# Fitting a minibinder to a pyridoxamine 5'-phosphate oxidase family protein

A surface that mixes nonpolar side chains with exposed backbone and charged groups poses a double problem. A partner has to cover the greasy patches while replacing the hydrogen bonds that polar groups lose when water is displaced. Here that surface belonged to a pyridoxamine 5'-phosphate oxidase family protein from Burkholderiaceae, and the partner was a 63-residue minibinder with three helices.

Target sequence: MPILTAEMLDIIQRTILSFVATINKDGSPNLSPKASLIAHNDALFFADIASPQTIKNILRNPEISINVVDVFSRRGYRFNGRATVLPVGDVDRDFVAEWVWRTNGRDYPVDHVVRIDVREALPLLSPAYRFGAGVSEKGLRETYMAKYGVEKQNQSALE

Starting binder sequence: SDDDEAEVRKIMIDIFNIDDFDGDDLEDKLELALLAQIYMQTGDEKFFKKLLKLYEKIKRRRR

Folding the sequences together gives this model.
Amino acid sequence: MPILTAEMLDIIQRTILSFVATINKDGSPNLSPKASLIAHNDALFFADIASPQTIKNILRNPEISINVVDVFSRRGYRFNGRATVLPVGDVDRDFVAEWVWRTNGRDYPVDHVVRIDVREALPLLSPAYRFGAGVSEKGLRETYMAKYGVEKQNQSALE
Amino acid sequence: SDDDEAEVRKIMIDIFNIDDFDGDDLEDKLELALLAQIYMQTGDEKFFKKLLKLYEKIKRRRR
């Protein structure tokens, strides 16, 4: 059974920015933003362009945690698992690098590609989902889009 | 549009490709990330246009 669900893939795609946690040599946390998180073959991947501390950490200790958050619906996921820096010639490395080159150009520097074998995917939920009366994803999205200054589209104009 | 969604992703990859946020344009980078999430969830092209303007501002500052 796949661990990555369609909902998880949708949140990854619609939020774009993820935060990748790795373990420094001294045991302290490192947190690095990544906009290249994608799902492929029931694993997660990101491209390393200029994140040498993240790569160094993974090579020493492959434990990794990744957050994605939809700030409007007030929910997301934490993906915990093990990271592997893929060697040159790996077919999944080539797949991700080619995707980045198609997106950003043939000369865009992709230094590494990291595969995450996800051990668990844990929901991140606003407390409103547990303790709020009548709370829905649609309702929270509307509330927080309005709070952040995003006007609702006029449904009549779309017909 | 699909082309505009791809451009947003290109921009986000270009801006968020290092281990941390550099401090000189942190506010603009945070606004960029918010605009991207708005556009991806609404399809409203005015947010794409705002995102493009902000990206050009960030690029000019890096030079």
């Amino acid at each position: 059974m796949p661990i990555l669900t369609a909902e998880m893939l949708d949140i990854i795609q619609r939020t774009i920015l993820s935060f990748v946690a790795t373990i420094n040599k001294d045991g302290s946390p490192n947190l690095s933003p990544k906009a290249s998180l994608i799902a492929h073959n029931d694993a997660l991947f990101f491209a390393d362009i200029a994140s040498p501390q993240t790569i160094k950490n993974i090579l020493r200790n492959p434990e990794i945690s990744i957050n994605v958050v939809d700030v409007f619906s007030r929910r997301g996921y934490r993906f915990n698992g093990r990271a592997t820096v893929l060697p040159v010639g790996d077919v999944d490395r080539d797949f991700v690098a080619e995707w980045v080159w198609r997106t950003n150009g043939r000369d865009y520097p992709v230094d590494h590609v990291v595969r995450i074998d996800v051990r668990e995917a844990l929901p991140l939920l606003s407390p409103a989902y547990r303790f709020g009366a009548g709370v829905s994803e649609k309702g929270l999205r509307e509330t927080y889009m309005a709070k952040y200054g995003v006007e609702k589209q006029n449904q009549s104009a779309l017909e | 549009s699909d082309d505009d969604e791809a451009e947003v992703r290109k921009i986000m990859i270009d801006i968020f490709n290092i281990d941390d946020f550099d401090g000189d344009d942190l506010e603009d980078k945070l606004e960029l990330a918010l605009l991207a999430q708005i556009y991806m969830q609404t399809g409203d092209e005015k947010f794409f246009k705002k995102l493009l303007k902000l990206y050009e501002k960030i690029k000019r500052r890096r030079r």

All structures were computed rather than measured, and every statement about binding is a prediction drawn from a modeled interface. Each variant was made from the best binder found up to that point, called the working design, and was compared with it. Mutations always refer to the binder.

## Ile18→Thr

The predicted effect of Ile18→Thr was to strengthen binding. Position 18 lay in the loop between the binder's first two helices, where both isoleucine and threonine only grazed target Ser32, Pro33, Lys34, Ala50 and Ser51. Elsewhere, binder Leu34 came to rest against target Phe72.

A smaller, more polar side chain may have suited a position with so little packing, although the local contacts offered no clear explanation. Thr18 entered the working design.

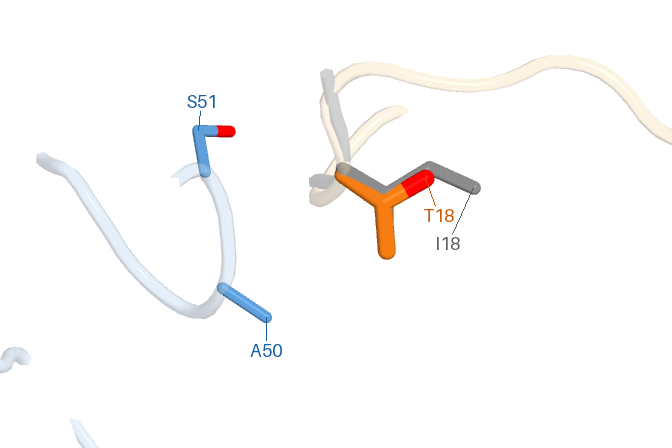
Ile18→Thr near target Ala50 and Ser51, with the old side chain in gray, the new one in orange and target residues in blue. These views use one predicted model apiece and draw its polar contacts as dashes; the text goes by what most predictions agree on, which may be fewer bonds.

## Lys10→Gln and Asn17→Asp

In the variant carrying Lys10→Gln and Asn17→Asp, predicted recognition of the target was about equal to that of the working design. In the first helix, glutamine preserved lysine's packing against target Thr103 and Asn104 and the backbone hydrogen bond to the latter.

In the binder's loop, Asn17 had touched target Ile49, bonded to target Tyr108 and paired backbone to backbone with target Ala50. Aspartate kept the first contact but traded those bonds for others, to the backbone of target Ala35 and Ser36 and to the serine's hydroxyl. It also lay against target Lys34 and Ala35. Neither mutation was kept.

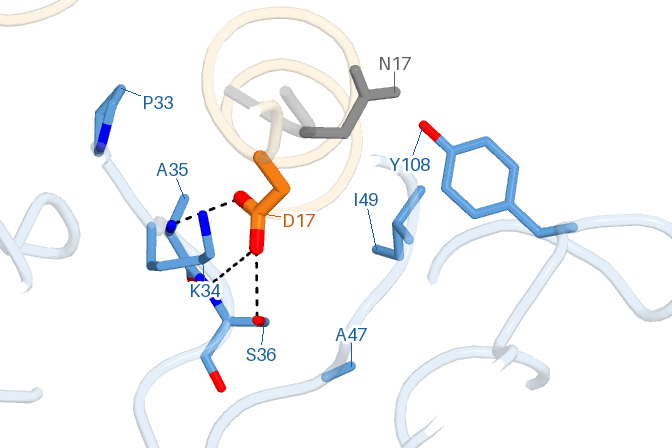
Asn17→Asp among target Lys34, Ala35, Ser36, Ile49 and Tyr108.

## Asn17→Asp

With Asn17→Asp alone, predicted binding stayed put. The same exchange of contacts appeared, and neighboring binder residues again gained hydrogen bonds: Thr18 to target Ser32 and Ala50, and Asp19 to target Ala50. The new bonds may only have repaid the lost ones and the cost of stripping water from a carboxylate. The working design retained Asn17.

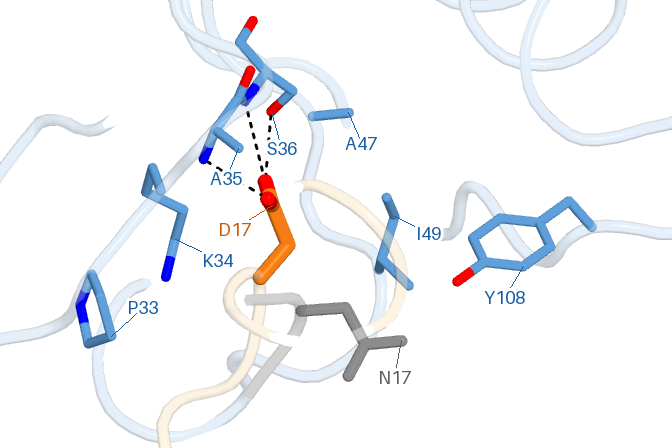
Asn17→Asp beside target Pro33 to Ser36, with target Ile49 and Tyr108.

## Gly23→Pro

When Gly23→Pro was introduced, the model showed looser binding. Neither residue at this loop position made lasting contact with the target, but packing shifted along the second helix. Binder Leu34 moved from target Phe72 to Val71, and binder Ile38 exchanged target Val150 for Tyr148.

Proline restricts a backbone that glycine leaves flexible, so it may have altered how the loop positioned that helix. Glycine stayed.

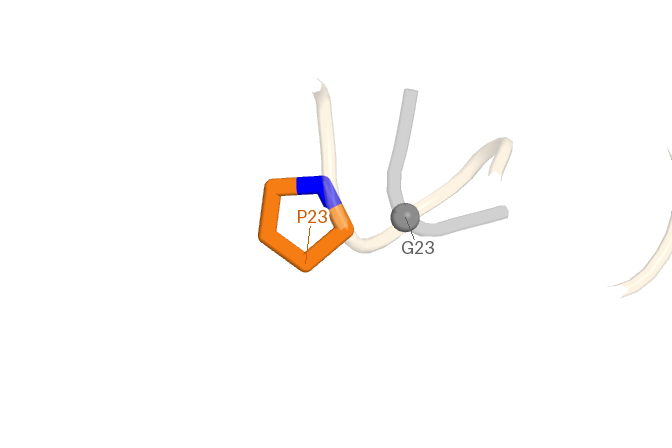
Gly23→Pro, with no target residue near enough to be drawn.

## Phe21→Ile and Gln37→Ile

The variant with Phe21→Ile and Gln37→Ile lost a great deal of predicted affinity. At loop position 21, isoleucine touched target Pro33 as phenylalanine had. In the second helix, binder Gln37 had rested on target Thr15 and hydrogen-bonded to the backbone of target Val69 and Val71, whereas isoleucine met only target Phe72. Binder Leu34 also lost target Phe72, and binder Met40 lost target Arg14.

The missing backbone bonds were a plausible cause, but this pair could not apportion the blame. Both mutations were dropped.

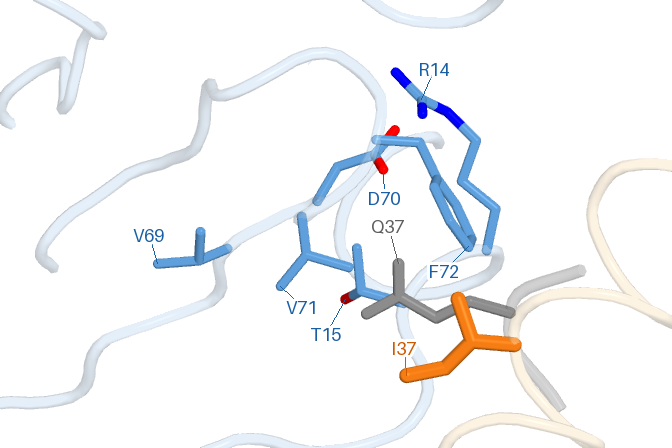
Gln37→Ile near target Thr15, Val69, Val71 and Phe72.

## Gln37→Ile

Swapping in Gln37→Ile by itself left a far weaker predicted binder. Isoleucine lay against target Thr15 and Phe72, but both hydrogen bonds to the target backbone vanished, and binder Met40 again parted from target Arg14.

This mutation was thus sufficient for a large loss. A hydrocarbon cannot replace an amide as a partner for peptide groups, and the added nonpolar contact apparently did not compensate. Gln37 remained in the working design.

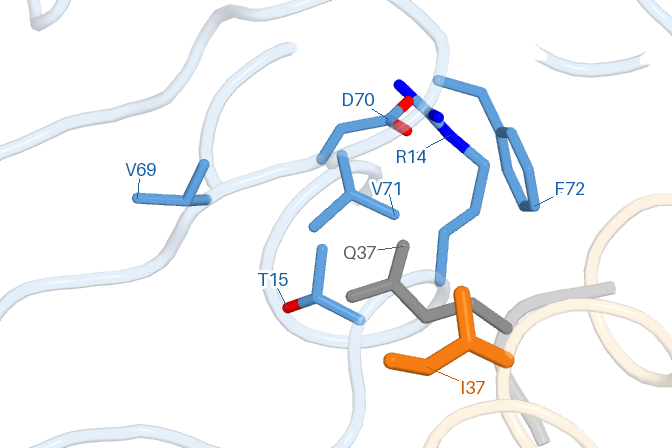
Gln37→Ile with target Arg14, Thr15 and Val69 to Phe72.

## Arg9→Gln and Asp44→Glu

What Arg9→Gln and Asp44→Glu did to predicted binding was strengthen it. In the first helix, glutamine gave up arginine's bonds to target Gln13 and its contact with target Ile16. It still bonded to the backbone of target Ala35 and leaned on target Trp99 and Thr103. In the loop after the second helix, binder Asp44 had lacked a steady partner, while the longer glutamate brushed target Glu151, Lys152 and Gln153. The backbone of binder Thr18 also gained a bond to target Ser32.

A neutral amide may have been cheaper to bury than arginine, or glutamate may have been drawn to the nearby lysine, but neither change was tested alone. Both joined Thr18 in the working design.

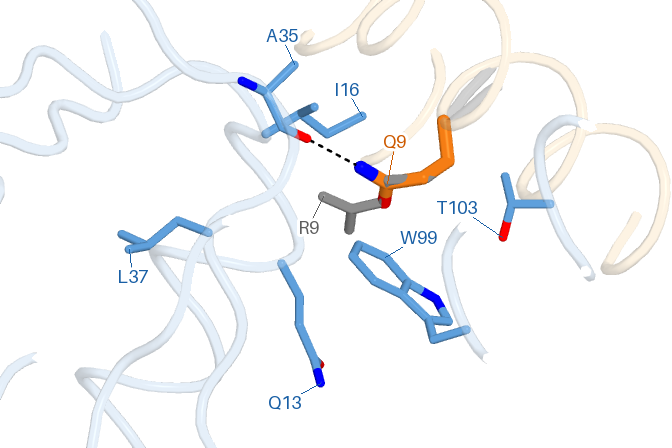
Arg9→Gln among target Gln13, Ile16, Ala35, Trp99 and Thr103.

## Asn17→Asp alongside Gln9 and Glu44

In the Asn17→Asp variant, modeled recognition roughly matched that of the updated working design. Aspartate once more bonded to target Ala35 and Ser36 in place of Ala50 and Tyr108, while binder Asp19 took over the backbone pairing with target Ala50. The loop seemed to have two comparable ways of engaging the site, and the mutation was not adopted.

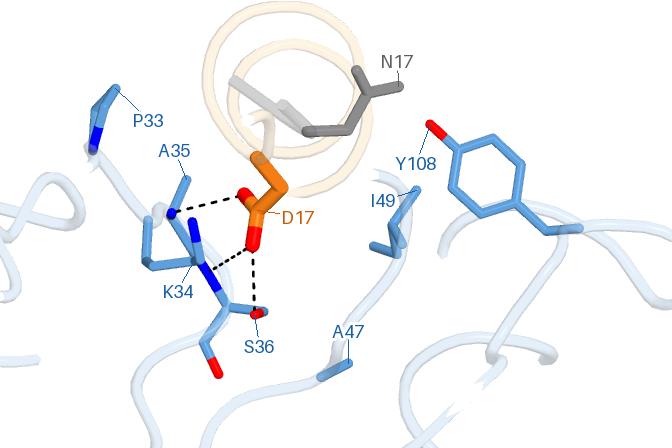
Asn17→Asp with target Ala35, Ser36, Ile49 and Tyr108.

## Asp20→Tyr and Gln37→Ile

With Asp20→Tyr and Gln37→Ile, predicted binding went down sharply. In the loop, binder Asp20 had only skimmed target Pro33, whereas tyrosine settled against target Ala50 and Pro52. However, binder Phe16 lost target Pro33, binder Asn17 changed partners, and binder Ile37 could not bond to the backbone of target Val69 and Val71.

The loss resembled that from Gln37→Ile alone, suggesting that tyrosine's packing offered little relief. Neither mutation was retained.

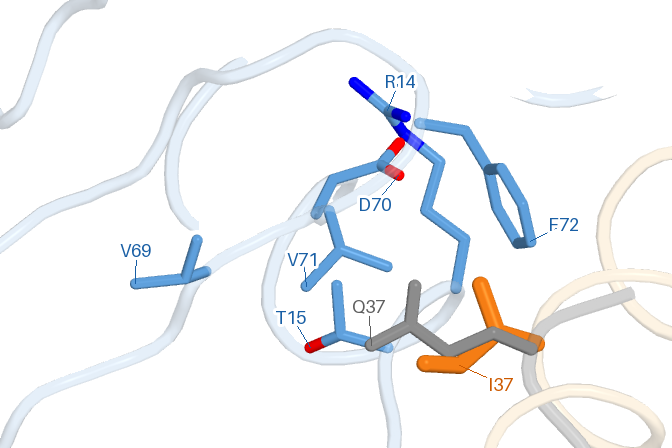
Gln37→Ile beside target Thr15, Val69, Val71 and Phe72.

## Phe21→Ile

Introducing Phe21→Ile gave much looser computed binding. In this working design, the phenylalanine ring spanned target Phe19 and Pro33, but isoleucine reached only the proline. Binder Asn17 also let go of target Tyr108 and bonded to the backbone of target Ala35 and Ser36.

The shorter, branched side chain probably sacrificed an aromatic contact that helped seat this version of the loop. The binder kept Phe21.

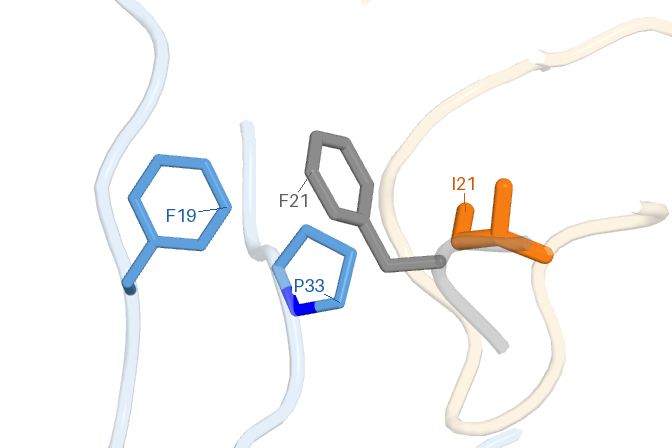
Phe21→Ile next to target Phe19 and Pro33.

## Asn17→Asp and Gln37→Ile

The variant combining Asn17→Asp and Gln37→Ile lost predicted affinity. Aspartate made its usual bonds to target Ala35 and Ser36, while isoleucine touched target Thr15 and Phe72 without replacing glutamine's hydrogen bonds.

The decline was plain, though milder than in the earlier isoleucine-37 variants. Aspartate may have cushioned it, but those variants differed at other positions too. The pair was set aside.

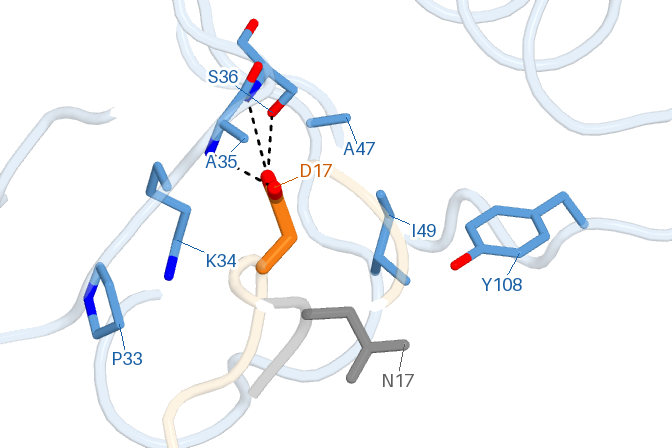
Asn17→Asp near target Lys34, Ala35, Ser36 and Tyr108.

## Thr18→Arg and Gln41→Asn

Swapping in Thr18→Arg and Gln41→Asn produced a weaker binder in the model. Arginine kept the backbone bond to target Ser32, added one to target Pro33 and lay against target Ala50. Nearby, binder Phe16 lost target Pro33, and binder Asn17 traded its bonds for others to target Ala35 and Ser36.

In the second helix, binder Gln41 had rested on target Arg14 and bonded to target Asp70 and Arg141. Asparagine, one methylene shorter, instead bonded to target Arg14 and touched target Met145. Either the reduced reach or the rearranged loop could have been responsible, and both mutations were discarded.

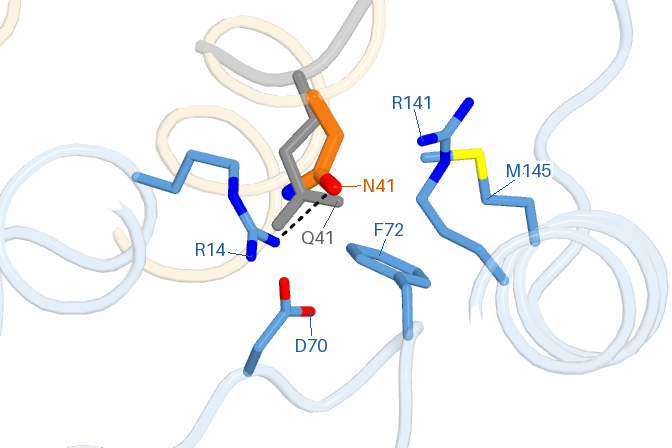
Gln41→Asn among target Arg14, Asp70, Arg141 and Met145.

## Asn17→Asp and Met40→Val

The predicted effect of Asn17→Asp with Met40→Val was to leave binding about as it was. Aspartate repeated its exchange of loop bonds. In the second helix, valine preserved methionine's contacts with target Arg14 and Ile16, which may explain why the smaller side chain was tolerated here. The working design did not change.

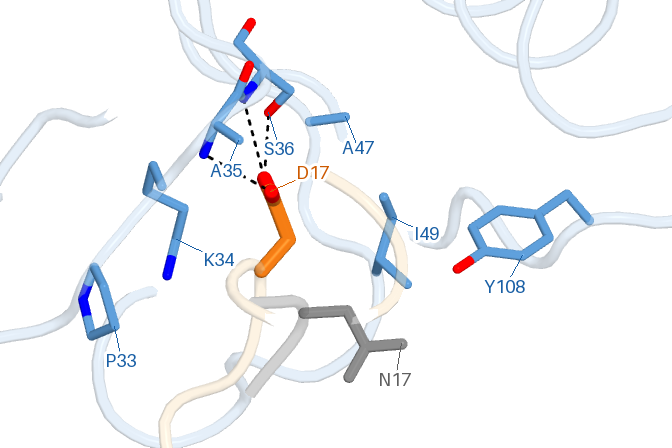
Asn17→Asp alongside target Lys34, Ala35, Ser36 and Ile49.

## Ala6→Glu

In the Ala6→Glu variant, predicted recognition was on a par with the working design. From the first helix, alanine had made only glancing contact with target Thr103, and glutamate merely brushed target Arg102 as well. No steady salt bridge formed, as might be expected at a solvent-exposed rim. Alanine was retained.

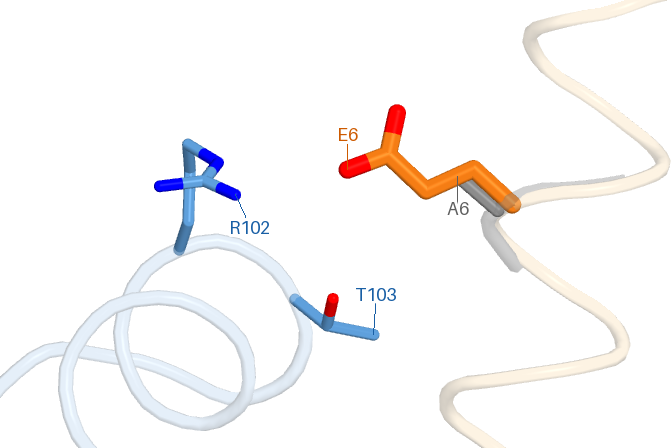
Ala6→Glu near target Arg102 and Thr103.

## Asn17→Asp and Asp20→Tyr

With Asn17→Asp and Asp20→Tyr, computed binding held steady. Binder Asp17 again engaged target Ala35 and Ser36, but this time the tyrosine found no lasting partner. Its earlier packing against target Ala50 and Pro52 thus appeared to depend on the accompanying mutations. Neither change was carried forward.

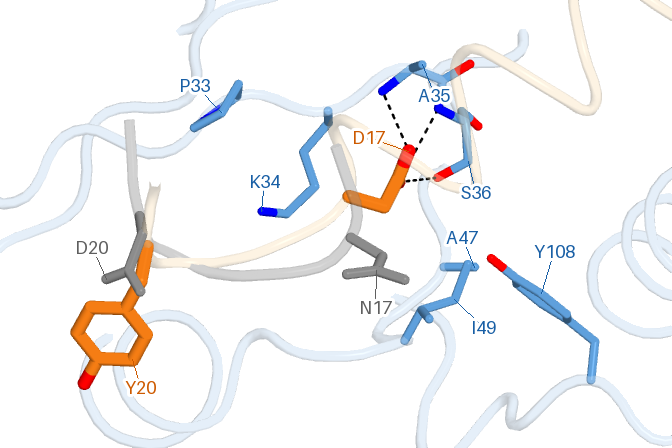
Asn17→Asp and Asp20→Tyr, with target Pro33 to Ser36, Ile49 and Tyr108.

## Leu34→Lys

When Leu34→Lys was introduced, predicted binding became far looser. Leucine in the second helix had rested on target Phe72, whereas lysine only grazed target Tyr148. Although the loop gained some hydrogen bonds, binder Gln37 lost its bond to target Val69, and binder Asn17 lost its bond to target Tyr108.

A charged side chain probably suited this nonpolar patch poorly and unsettled the glutamine one helical turn away. Leucine stayed.

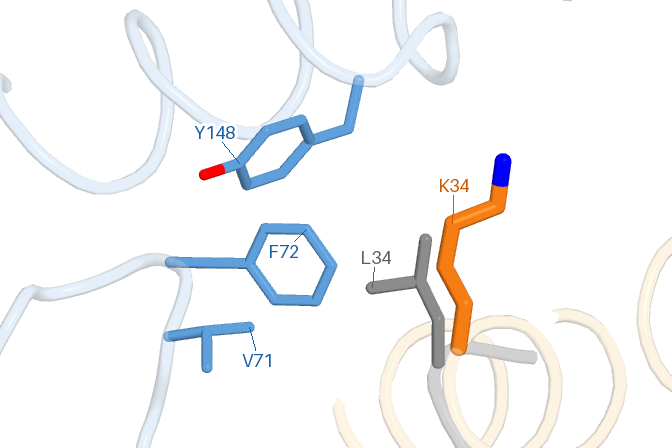
Leu34→Lys beside target Val71, Phe72 and Tyr148.

## Asn17→Asp and Phe21→Ile

The variant bearing Asn17→Asp and Phe21→Ile kept roughly the same predicted affinity. Isoleucine still touched target Pro33 and missed target Phe19. However, binder Asp17 bonded to target Ala35 and Ser36, binder Thr18 to target Ala50, and binder Asp19 to the backbone of target Ala50 and Thr54.

Because Phe21→Ile alone had been very costly in the same working design, aspartate's network apparently made the loop less dependent on the ring. The pair offered no net gain and was not kept.

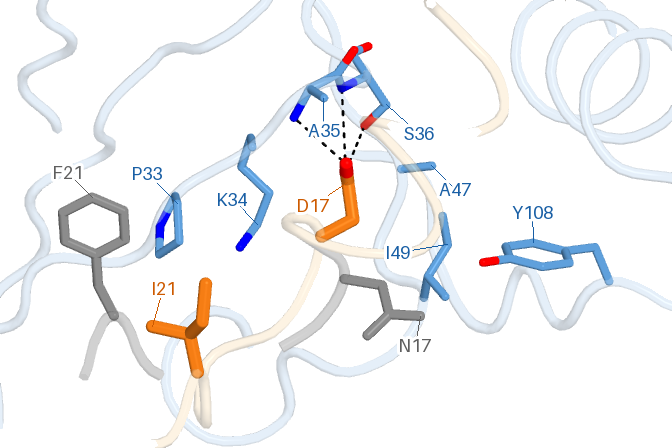
Asn17→Asp and Phe21→Ile, with target Pro33, Ala35, Ser36 and Tyr108.

## Asp3→Glu and Met40→Val

Swapping in Asp3→Glu and Met40→Val left a weaker predicted binder. Neither acid at position 3, early in the first helix, held a contact with the target. Valine kept target Arg14 but lost target Ile16, which it had reached when paired with Asn17→Asp.

The shorter side chain may have covered this patch less reliably than methionine, although an effect of the glutamate could not be excluded. Both mutations were left out.

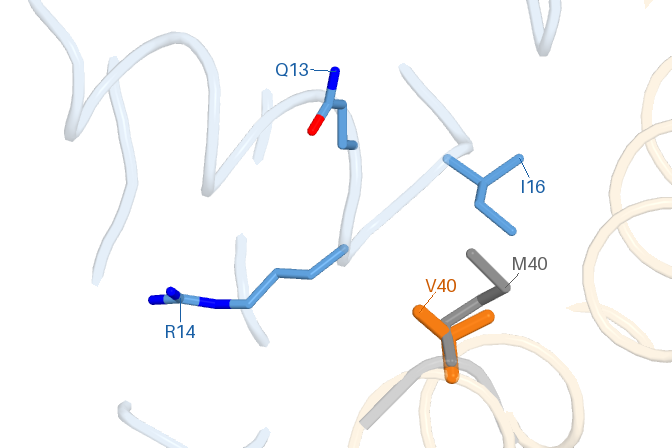
Met40→Val near target Gln13, Arg14 and Ile16.

## The resulting design and the preferences of the site

The best design overall carried Arg9→Gln, Ile18→Thr and Asp44→Glu. It was predicted to bind far better than the starting design, and its interface was modeled with confidence.

Final binder sequence: SDDDEAEVQKIMIDIFNTDDFDGDDLEDKLELALLAQIYMQTGEEKFFKKLLKLYEKIKRRRR

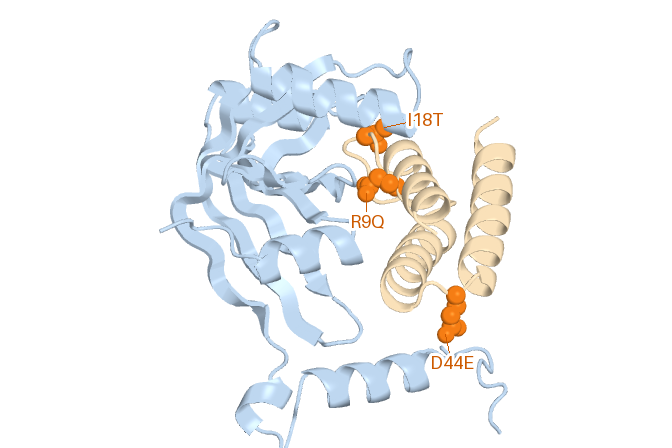
The final complex, with the target in pale blue, the binder in pale orange and the side chains that differ from the start as orange spheres.

On the binder's second helix, the predictions favored glutamine at 37 to satisfy the backbone of target Val69 and Val71, and nonpolar leucine at 34 to cover target Phe72. With less certainty, because the mutations came in pairs, they favored the reach of methionine at 40 and glutamine at 41.

In the binder's loop, they favored small, polar threonine at 18, flexible glycine at 23 and an aromatic ring at 21 against target Phe19 and Pro33. Position 17 accepted asparagine or aspartate, and the ring was dispensable only with aspartate. Glutamine at 9 and glutamate at 44 were favored as a pair. Binder Met12, Ile13, Asp14, Phe16, Asp19 and Ile38 also carried the modeled interface but were never varied.

The predictions argued most strongly against a hydrocarbon at 37, a positive charge at 34 and removal of the ring at 21 without compensation. They gave little reward to added contacts as such, and favored keeping polar partners on the target's exposed backbone and nonpolar ones on its aromatic patches.